# Designing a minibinder against peptidyl-tRNA hydrolase

The target is peptidyl-tRNA hydrolase from Rhabditida.

Target sequence: MGGIHSTNVINRQHKMVFVVNMSLKMGAGKLAAQVGHATLGVYRLAQRSEDGQHALDAWRISGEMKVVVKGHNTETLLDFFKQAKDLGLFAYIVSDAGRTQIPAGSRTVLGIFGPTHLVDLVTGELKLL

Starting binder: DIEAYRPLKGPPVELRDEETGELVVVEADIDVKRLSSFRKDIGDHRIIVAEAEVTYELNGRRYRRDFRAVLRVDKRTRRAVSIELIPPSDDDQ

Predicted structure:
Amino acid sequence: MGGIHSTNVINRQHKMVFVVNMSLKMGAGKLAAQVGHATLGVYRLAQRSEDGQHALDAWRISGEMKVVVKGHNTETLLDFFKQAKDLGLFAYIVSDAGRTQIPAGSRTVLGIFGPTHLVDLVTGELKLL
Amino acid sequence: DIEAYRPLKGPPVELRDEETGELVVVEADIDVKRLSSFRKDIGDHRIIVAEAEVTYELNGRRYRRDFRAVLRVDKRTRRAVSIELIPPSDDDQ
């Protein structure tokens, strides 16, 4: 009998990472609200698929880990959005509705959700906020 | 370089059983069809993303399905040292 050797673990750790557009110079209250929008946006996106529902359950049981990191500017957020989508991660980019002093349509926060090891391929070199 | 990723015979991979919804580990034949533009270098390895056709057997049934594959490739030998499957990005929500 040959044993099955696998490098994949069924119950993987998951996290949400939020890449904040530092070029917008958002004040603390605005930034916090935008992370809230990103959390709901990426959560609702993940709820739409069965794989996402399983990932959300695993994340919920393990404490709903969330990490906020610095993104240099809009171009960085869009590039990381594309990288996350290429890896099959859930990704949601918040655009401001123009209710504050930053321009309407500004890309404020990118939320990324999935297995920690894949999320780290996209955002692991960014500094914590 | 699609040639560096010749079809792999029988490596164990994790995927979701369509009938039960549970994650399982199966041995699969993996046929890489197309590479995306994603590239990330980590030490002596390069991470790449590919579209692959995967053939496996589960519960006495034979399956042939498309997956996105995350490949870790040794930069010196140009051979994949690990493969992780993810369901294809689909699209519609």

Every structure and binding effect described here is a computed prediction, not a measurement.

## Round 1

The binder's Ile47 goes to Val and Arg68 to His. Ile47, on strand 4, rests against target Leu121. Arg68, on strand 5, hydrogen-bonds to the backbone of target Lys85 and Asp86.

This binder is predicted to be a much weaker hit than the template, so far the starting design. It cannot be placed reliably on the target. Both side chains are shorter, and either may fall short of its partners.

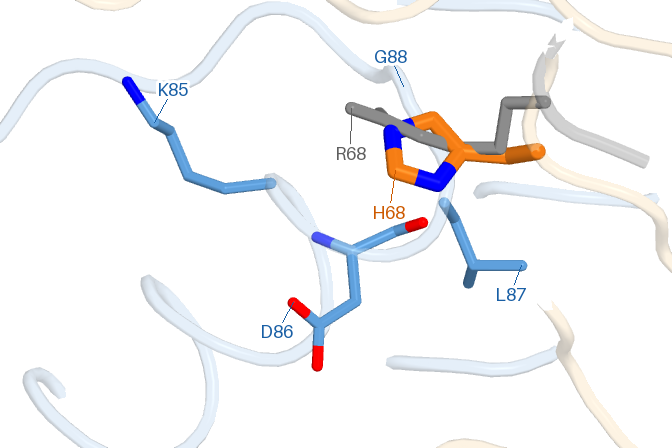
Arg68 to His near target Lys85, Asp86 and Leu87, with the old side chain gray, the new one orange and target residues blue. Here and below, any dashes link polar atoms that lie close in one sampled model; the text follows the consensus of the predictions, so the two can differ.

## Round 2

The edits are Leu23 to Ala, Phe38 to Tyr, Ile42 to Val and Arg68 to Phe. Leu23, on strand 2, has no lasting contact, and Ile42, on strand 3, grazes target Leu121. Loop residue Phe38 lies against target Gln83 and Leu87, while Arg68 makes its backbone bonds.

Introduce these and you get a steep decline in predicted binding. Again no dependable pose emerges. Phenylalanine cannot donate arginine's hydrogen bonds, but any of the edits could contribute.

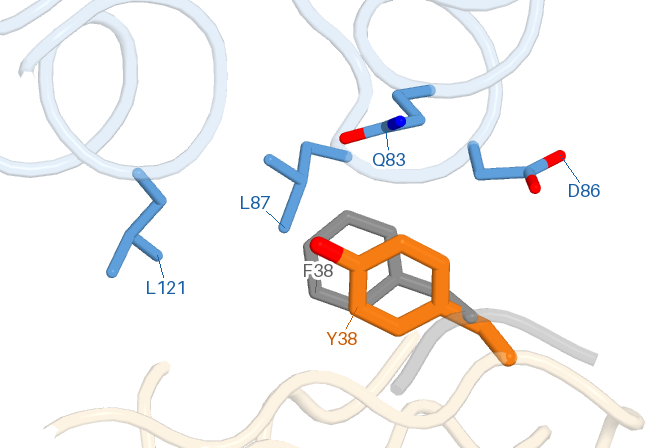
Phe38 to Tyr, laid onto the template's pose, near target Gln83, Asp86, Leu87 and Leu121.

## Round 3

On strand 1, Glu14 goes to Ile and Arg16 to Asn. Glu14 forms a salt bridge with target Arg12. Arg16 forms one with target Asp51 and hydrogen-bonds to target His54.

Swapping these in is expected to leave a far weaker binder. The pose shifts, Ile14 meets target Thr7, and Asn16 finds no steady partner. Losing both charge pairs is a plausible cause.

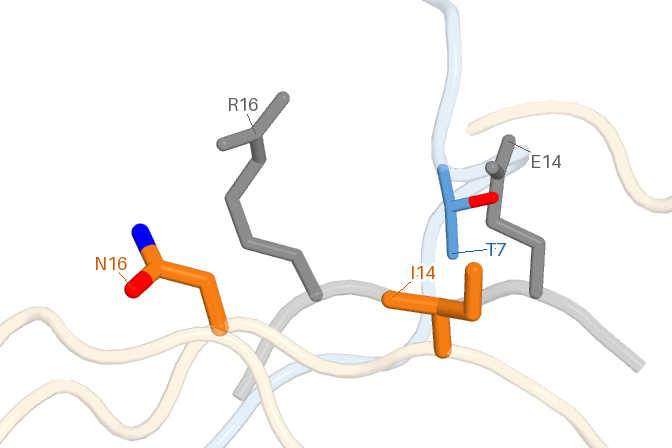
Glu14 to Ile and Arg16 to Asn near target Thr7, with the old binder laid onto the new pose.

## Round 4

The edits are Leu23 to Tyr, Phe38 to Val, Lys40 to Val and Glu84 to Trp. Leu23 is free, and Phe38 covers target Gln83 and Leu87. Lys40, on strand 3, hydrogen-bonds to the backbone of target Leu121, and Glu84, on strand 6, to target His117.

Carrying these, the binder forms a modelled interaction much weaker than the template's. In a shifted pose, Tyr23 reaches target Glu50, Asp51 and His54, and Trp84 leans on target Pro115 and Leu118. Neither valine holds a contact, so the gains apparently cannot replace the old anchors.

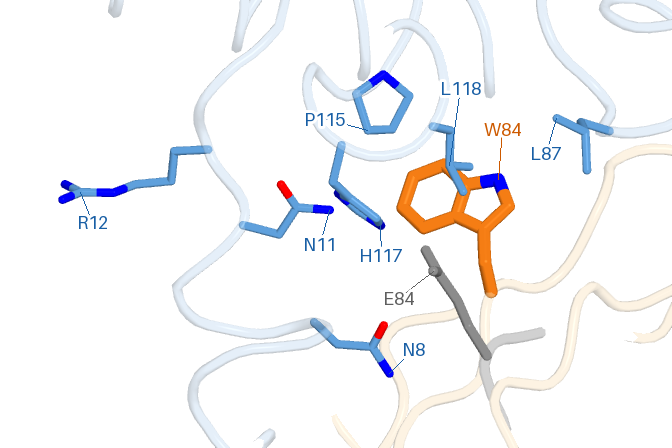
Glu84 to Trp near target Arg12, Pro115, His117 and Leu118.

## Round 5

Ile47, beside target Leu121, goes to Leu. Glu84, bonded to target His117, also goes to Leu.

The result is a much weaker predicted hit, with no trustworthy pose. Leucine cannot make glutamate's hydrogen bond, and its different branching may fit poorly at position 47.

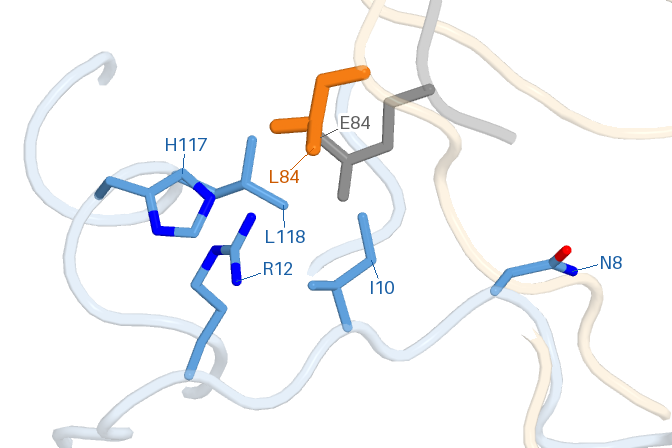
Glu84 to Leu near target Asn8, Arg12, His117 and Leu118.

## Round 6

The only edit is Pro11 to Val, on strand 1, where proline makes no lasting target contact.

Introduce it and predicted binding improves, so this design becomes the template. Val11 just brushes target Ile4, and binder Ile83 gains a backbone-to-backbone hydrogen bond with target His5. Binder Val49 and Arg68 lose some packing. Valine suits a strand better than proline does, which may help this edge receive the target's N-terminal segment.

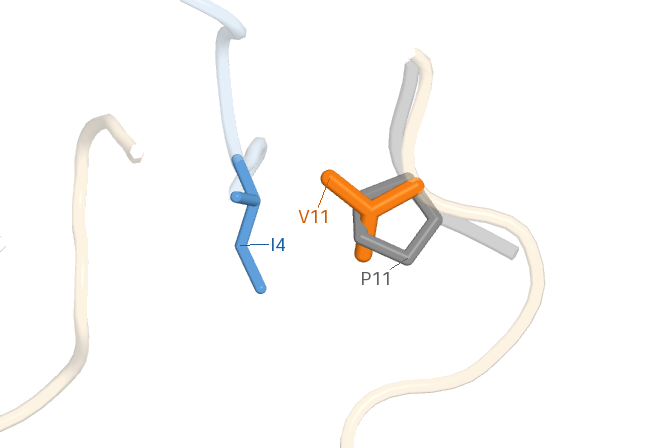
Pro11 to Val near target Ile4.

## Round 7

The edits are Pro12 to Leu and Ile86 to Phe. Pro12, on strand 1, makes a backbone hydrogen bond to target Ser6, and loop residue Ile86 sits against target Leu87.

Swapping these in leaves a far weaker binder in the prediction. Leu12 only skims Ser6, Phe86 lies on target Leu118 instead of Leu87, and the new bond to target His5 disappears. The N-terminal segment may be less well seated.

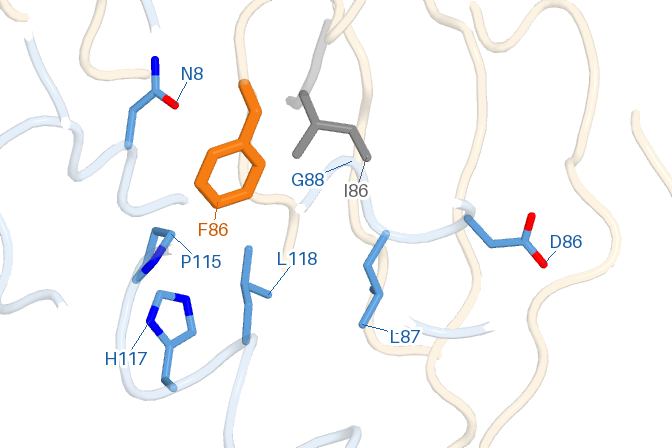
Ile86 to Phe near target Leu87, His117 and Leu118.

## Round 8

The edits are Phe67 to Arg, on strand 5, and Ile83 to Val, on strand 6. Phe67 has no steady contact. Ile83 touches target Ile4 and pairs its backbone with target His5 and Thr7.

Carrying both, the binder forms a stronger computed interaction and becomes the template. Arg67 stays clear of the target, Val83 keeps only the His5 bond, and binder Val11 settles against Ile4. The smaller residue at 83 may make room, though neither edit is tested alone.

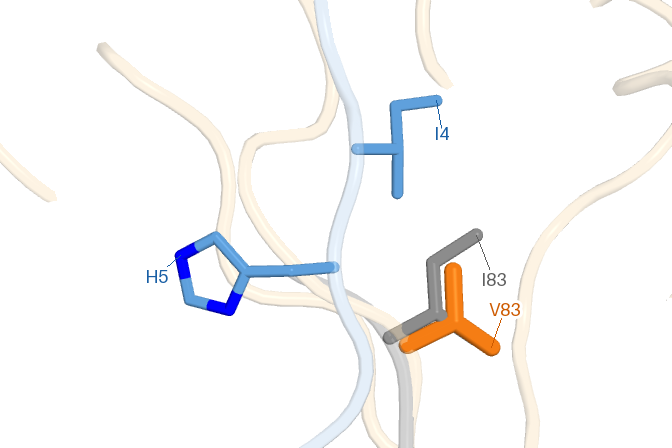
Ile83 to Val near target Ile4 and His5.

## Round 9

The edits are Glu14 to Pro and Ser37 to Gly. Glu14 engages target Ile10 and Arg12, and loop residue Ser37 hydrogen-bonds to target Lys82.

This binder is a weaker predicted hit than the template. Neither new residue holds a contact, the pose moves, and contacts with target Ile4 and His5 are lost. Proline may distort strand 1, while glycine lacks serine's hydroxyl.

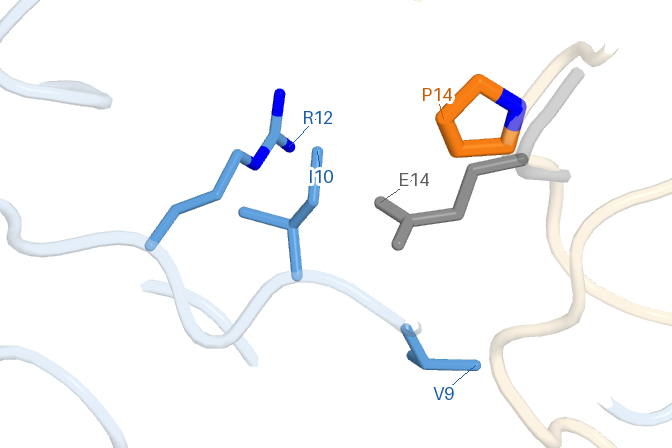
Glu14 to Pro near target Val9, Ile10 and Arg12.

## Round 10

Pro12, lightly touching target Ile4, His5 and Ser6, goes to Thr. So does Arg68, which bonds to the backbone of target Lys85 and Asp86.

Introduce the pair and modelled binding declines. Thr12 grazes Ser6 and Thr68 grazes Asp86, while binder Lys40 trades its backbone bond for a salt bridge with target Glu125. Threonine is probably too short to replace arginine.

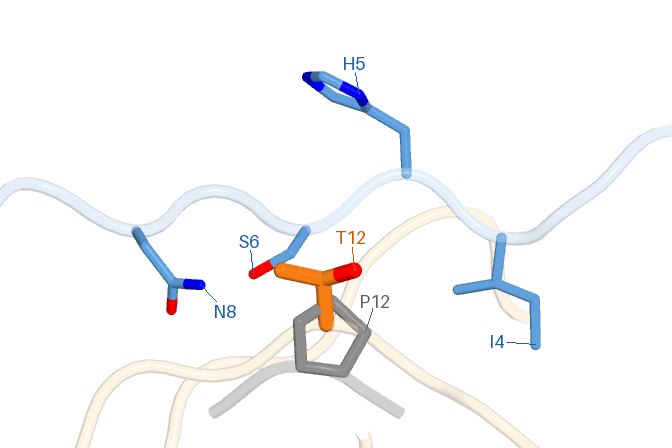
Pro12 to Thr near target Ile4, His5, Ser6 and Asn8.

## Round 11

The only edit is Phe38 to Leu, in the loop facing target Gln83 and Leu87.

Swapping it in is predicted to leave a much weaker binder. Leu38 keeps Leu87 but loses Gln83, and binder Glu84 loses a salt bridge with target Arg12. Here the cost belongs to a single edit, suggesting that this helical surface needs the broad phenyl ring.

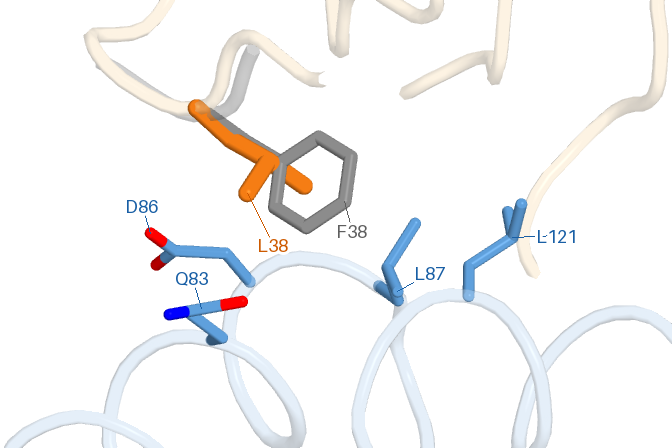
Phe38 to Leu near target Gln83, Asp86, Leu87 and Leu121.

## Round 12

The edits are Leu23 to Gln, Ser36 to Ile, Arg78 to Gly and Ser82 to Ala. Leu23 now touches target Ile10, and Ser82, on strand 6, touches target His5. In the loops, Ser36 brushes target Asp86 and Arg78 has no steady partner.

Carrying these, the binder forms a stronger predicted interaction and becomes the template. Of the new residues, only Ile36 holds a contact, lying against Asp86, to which binder Ser37 gains a hydrogen bond. A better-seated loop could explain the gain, but the edits share the credit.

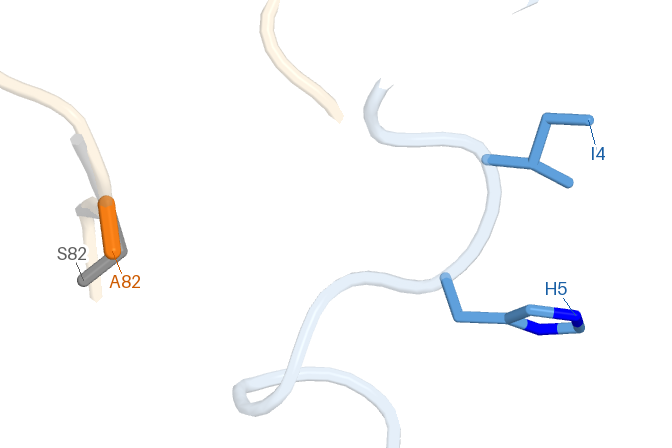
Ser82 to Ala near target Ile4 and His5.

## Round 13

The edits are Glu14 to Leu, Gly21 to Arg, Val25 to Gly and Asp90 to Trp. Glu14 pairs with target Arg12. On strand 2, Gly21 skims target Glu50 and His54, and Val25 is free. Loop residue Asp90 grazes target Arg48.

This binder is predicted to be a comparable hit, and the template stays. Leu14 meets target Asn8 and Val9, Arg21 forms a salt bridge with Glu50, and Trp90 lies against target Leu45, Lys85, Leu89 and Phe90. These gains may merely offset the lost charge pair and the strand-weakening glycine.

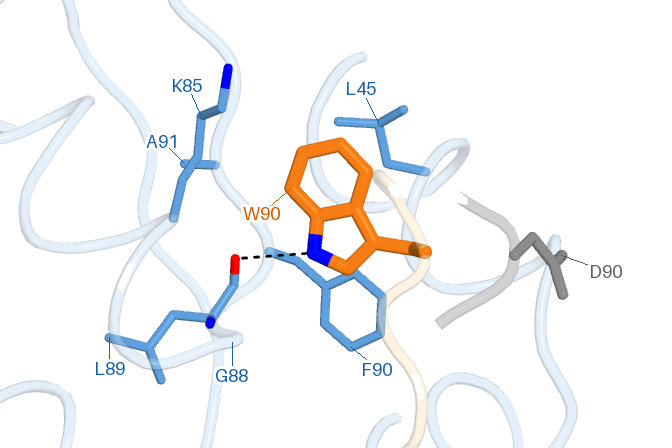
Asp90 to Trp near target Leu45, Lys85, Leu89 and Phe90, with the old binder laid onto the new pose.

## Round 14

On strand 4, His45 goes to Asp and Ile48 to Leu. Neither has a lasting target contact.

Introduce them and you get essentially no shift in computed binding, so they are not kept. Both new residues stay off the interface, which probably explains the tolerance, although binder Arg68 loses its bond to target Asp86.

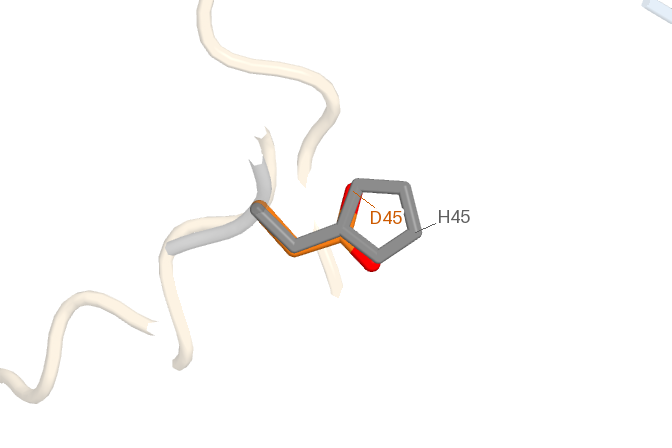
His45 to Asp, with no target residue close enough to be drawn.

## Round 15

Val25, which has no steady partner, goes to Ile, as does Glu84. The glutamate now touches target Asn8, forms a salt bridge with Arg12 and hydrogen-bonds to His117.

Swapping these in is expected to leave a weaker binder. Ile25 remains free, and Ile84 only brushes target Thr7 and His117. As with tryptophan and leucine, a hydrophobic residue seems a poor substitute for the carboxylate.

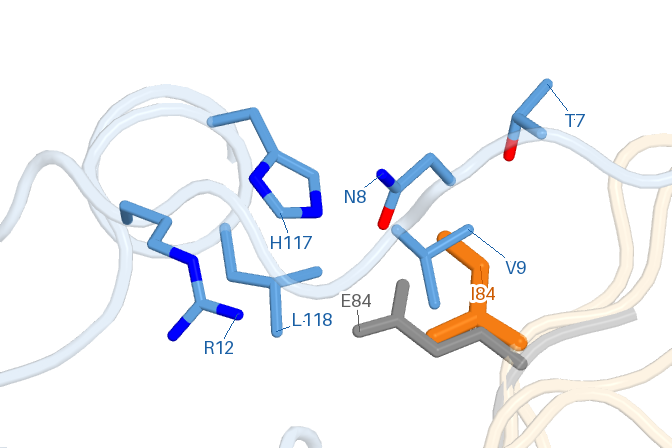
Glu84 to Ile near target Thr7, Asn8, Arg12 and His117.

## Round 16

Pro12, which grazes target Asn8, goes to Lys. So does Arg16, which rests on target Glu50, pairs with Asp51 and hydrogen-bonds to His54.

Carrying both, the binder forms a weaker modelled interaction than the template. Lys12 skims target His5 and Ser6. Lys16 forms salt bridges with Glu50 and Asp51 but loses His54. Charge alone may not replace arginine's flat guanidinium group, though losing proline could also matter.

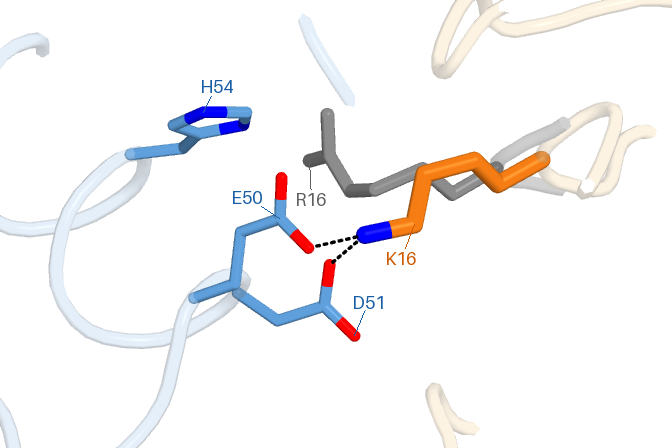
Arg16 to Lys near target Glu50, Asp51 and His54.

## What the target wants

The best design comes from round 12. It carries Pro11 to Val, Leu23 to Gln, Ser36 to Ile, Phe67 to Arg, Arg78 to Gly, Ser82 to Ala and Ile83 to Val. Its interface is confidently modelled, and its predicted binding is far better than at the start.

Final binder: DIEAYRPLKGVPVELRDEETGEQVVVEADIDVKRLISFRKDIGDHRIIVAEAEVTYELNGRRYRRDRRAVLRVDKRTGRAVAVELIPPSDDDQ

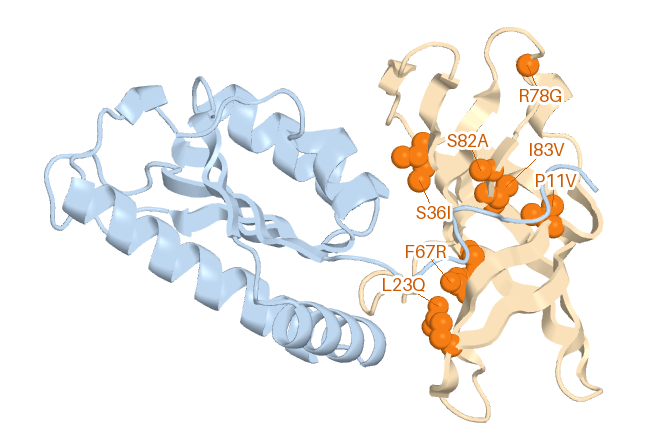
The final complex, with the target pale blue, the binder pale orange and side chains that differ from the start as orange spheres.

The predictions favor a hydrophobic center, with binder Phe38 and Ile86 on target Leu87 and binder Ile47 on target Leu121. Beside it, binder Ile36 and the hydroxyl of Ser37 engage the helix bearing target Lys82 and Asp86.

Around this center, they favor long, charged side chains. Binder Arg16 serves target Asp51 and His54, binder Glu84 serves target Arg12 and His117, and binder Lys40 and Arg68 reach the target's backbone. Binder Glu14 also pairs with Arg12, but appears replaceable when other contacts are added. Valine is favored over proline at binder position 11.

The predictions argue most directly against shrinking Phe38. They also discourage a hydrophobic residue at 84 and replacing Pro12, Arg16, Ile47 or Arg68, although those edits always come with others. Extra contacts made at the expense of these anchors bring no predicted gain.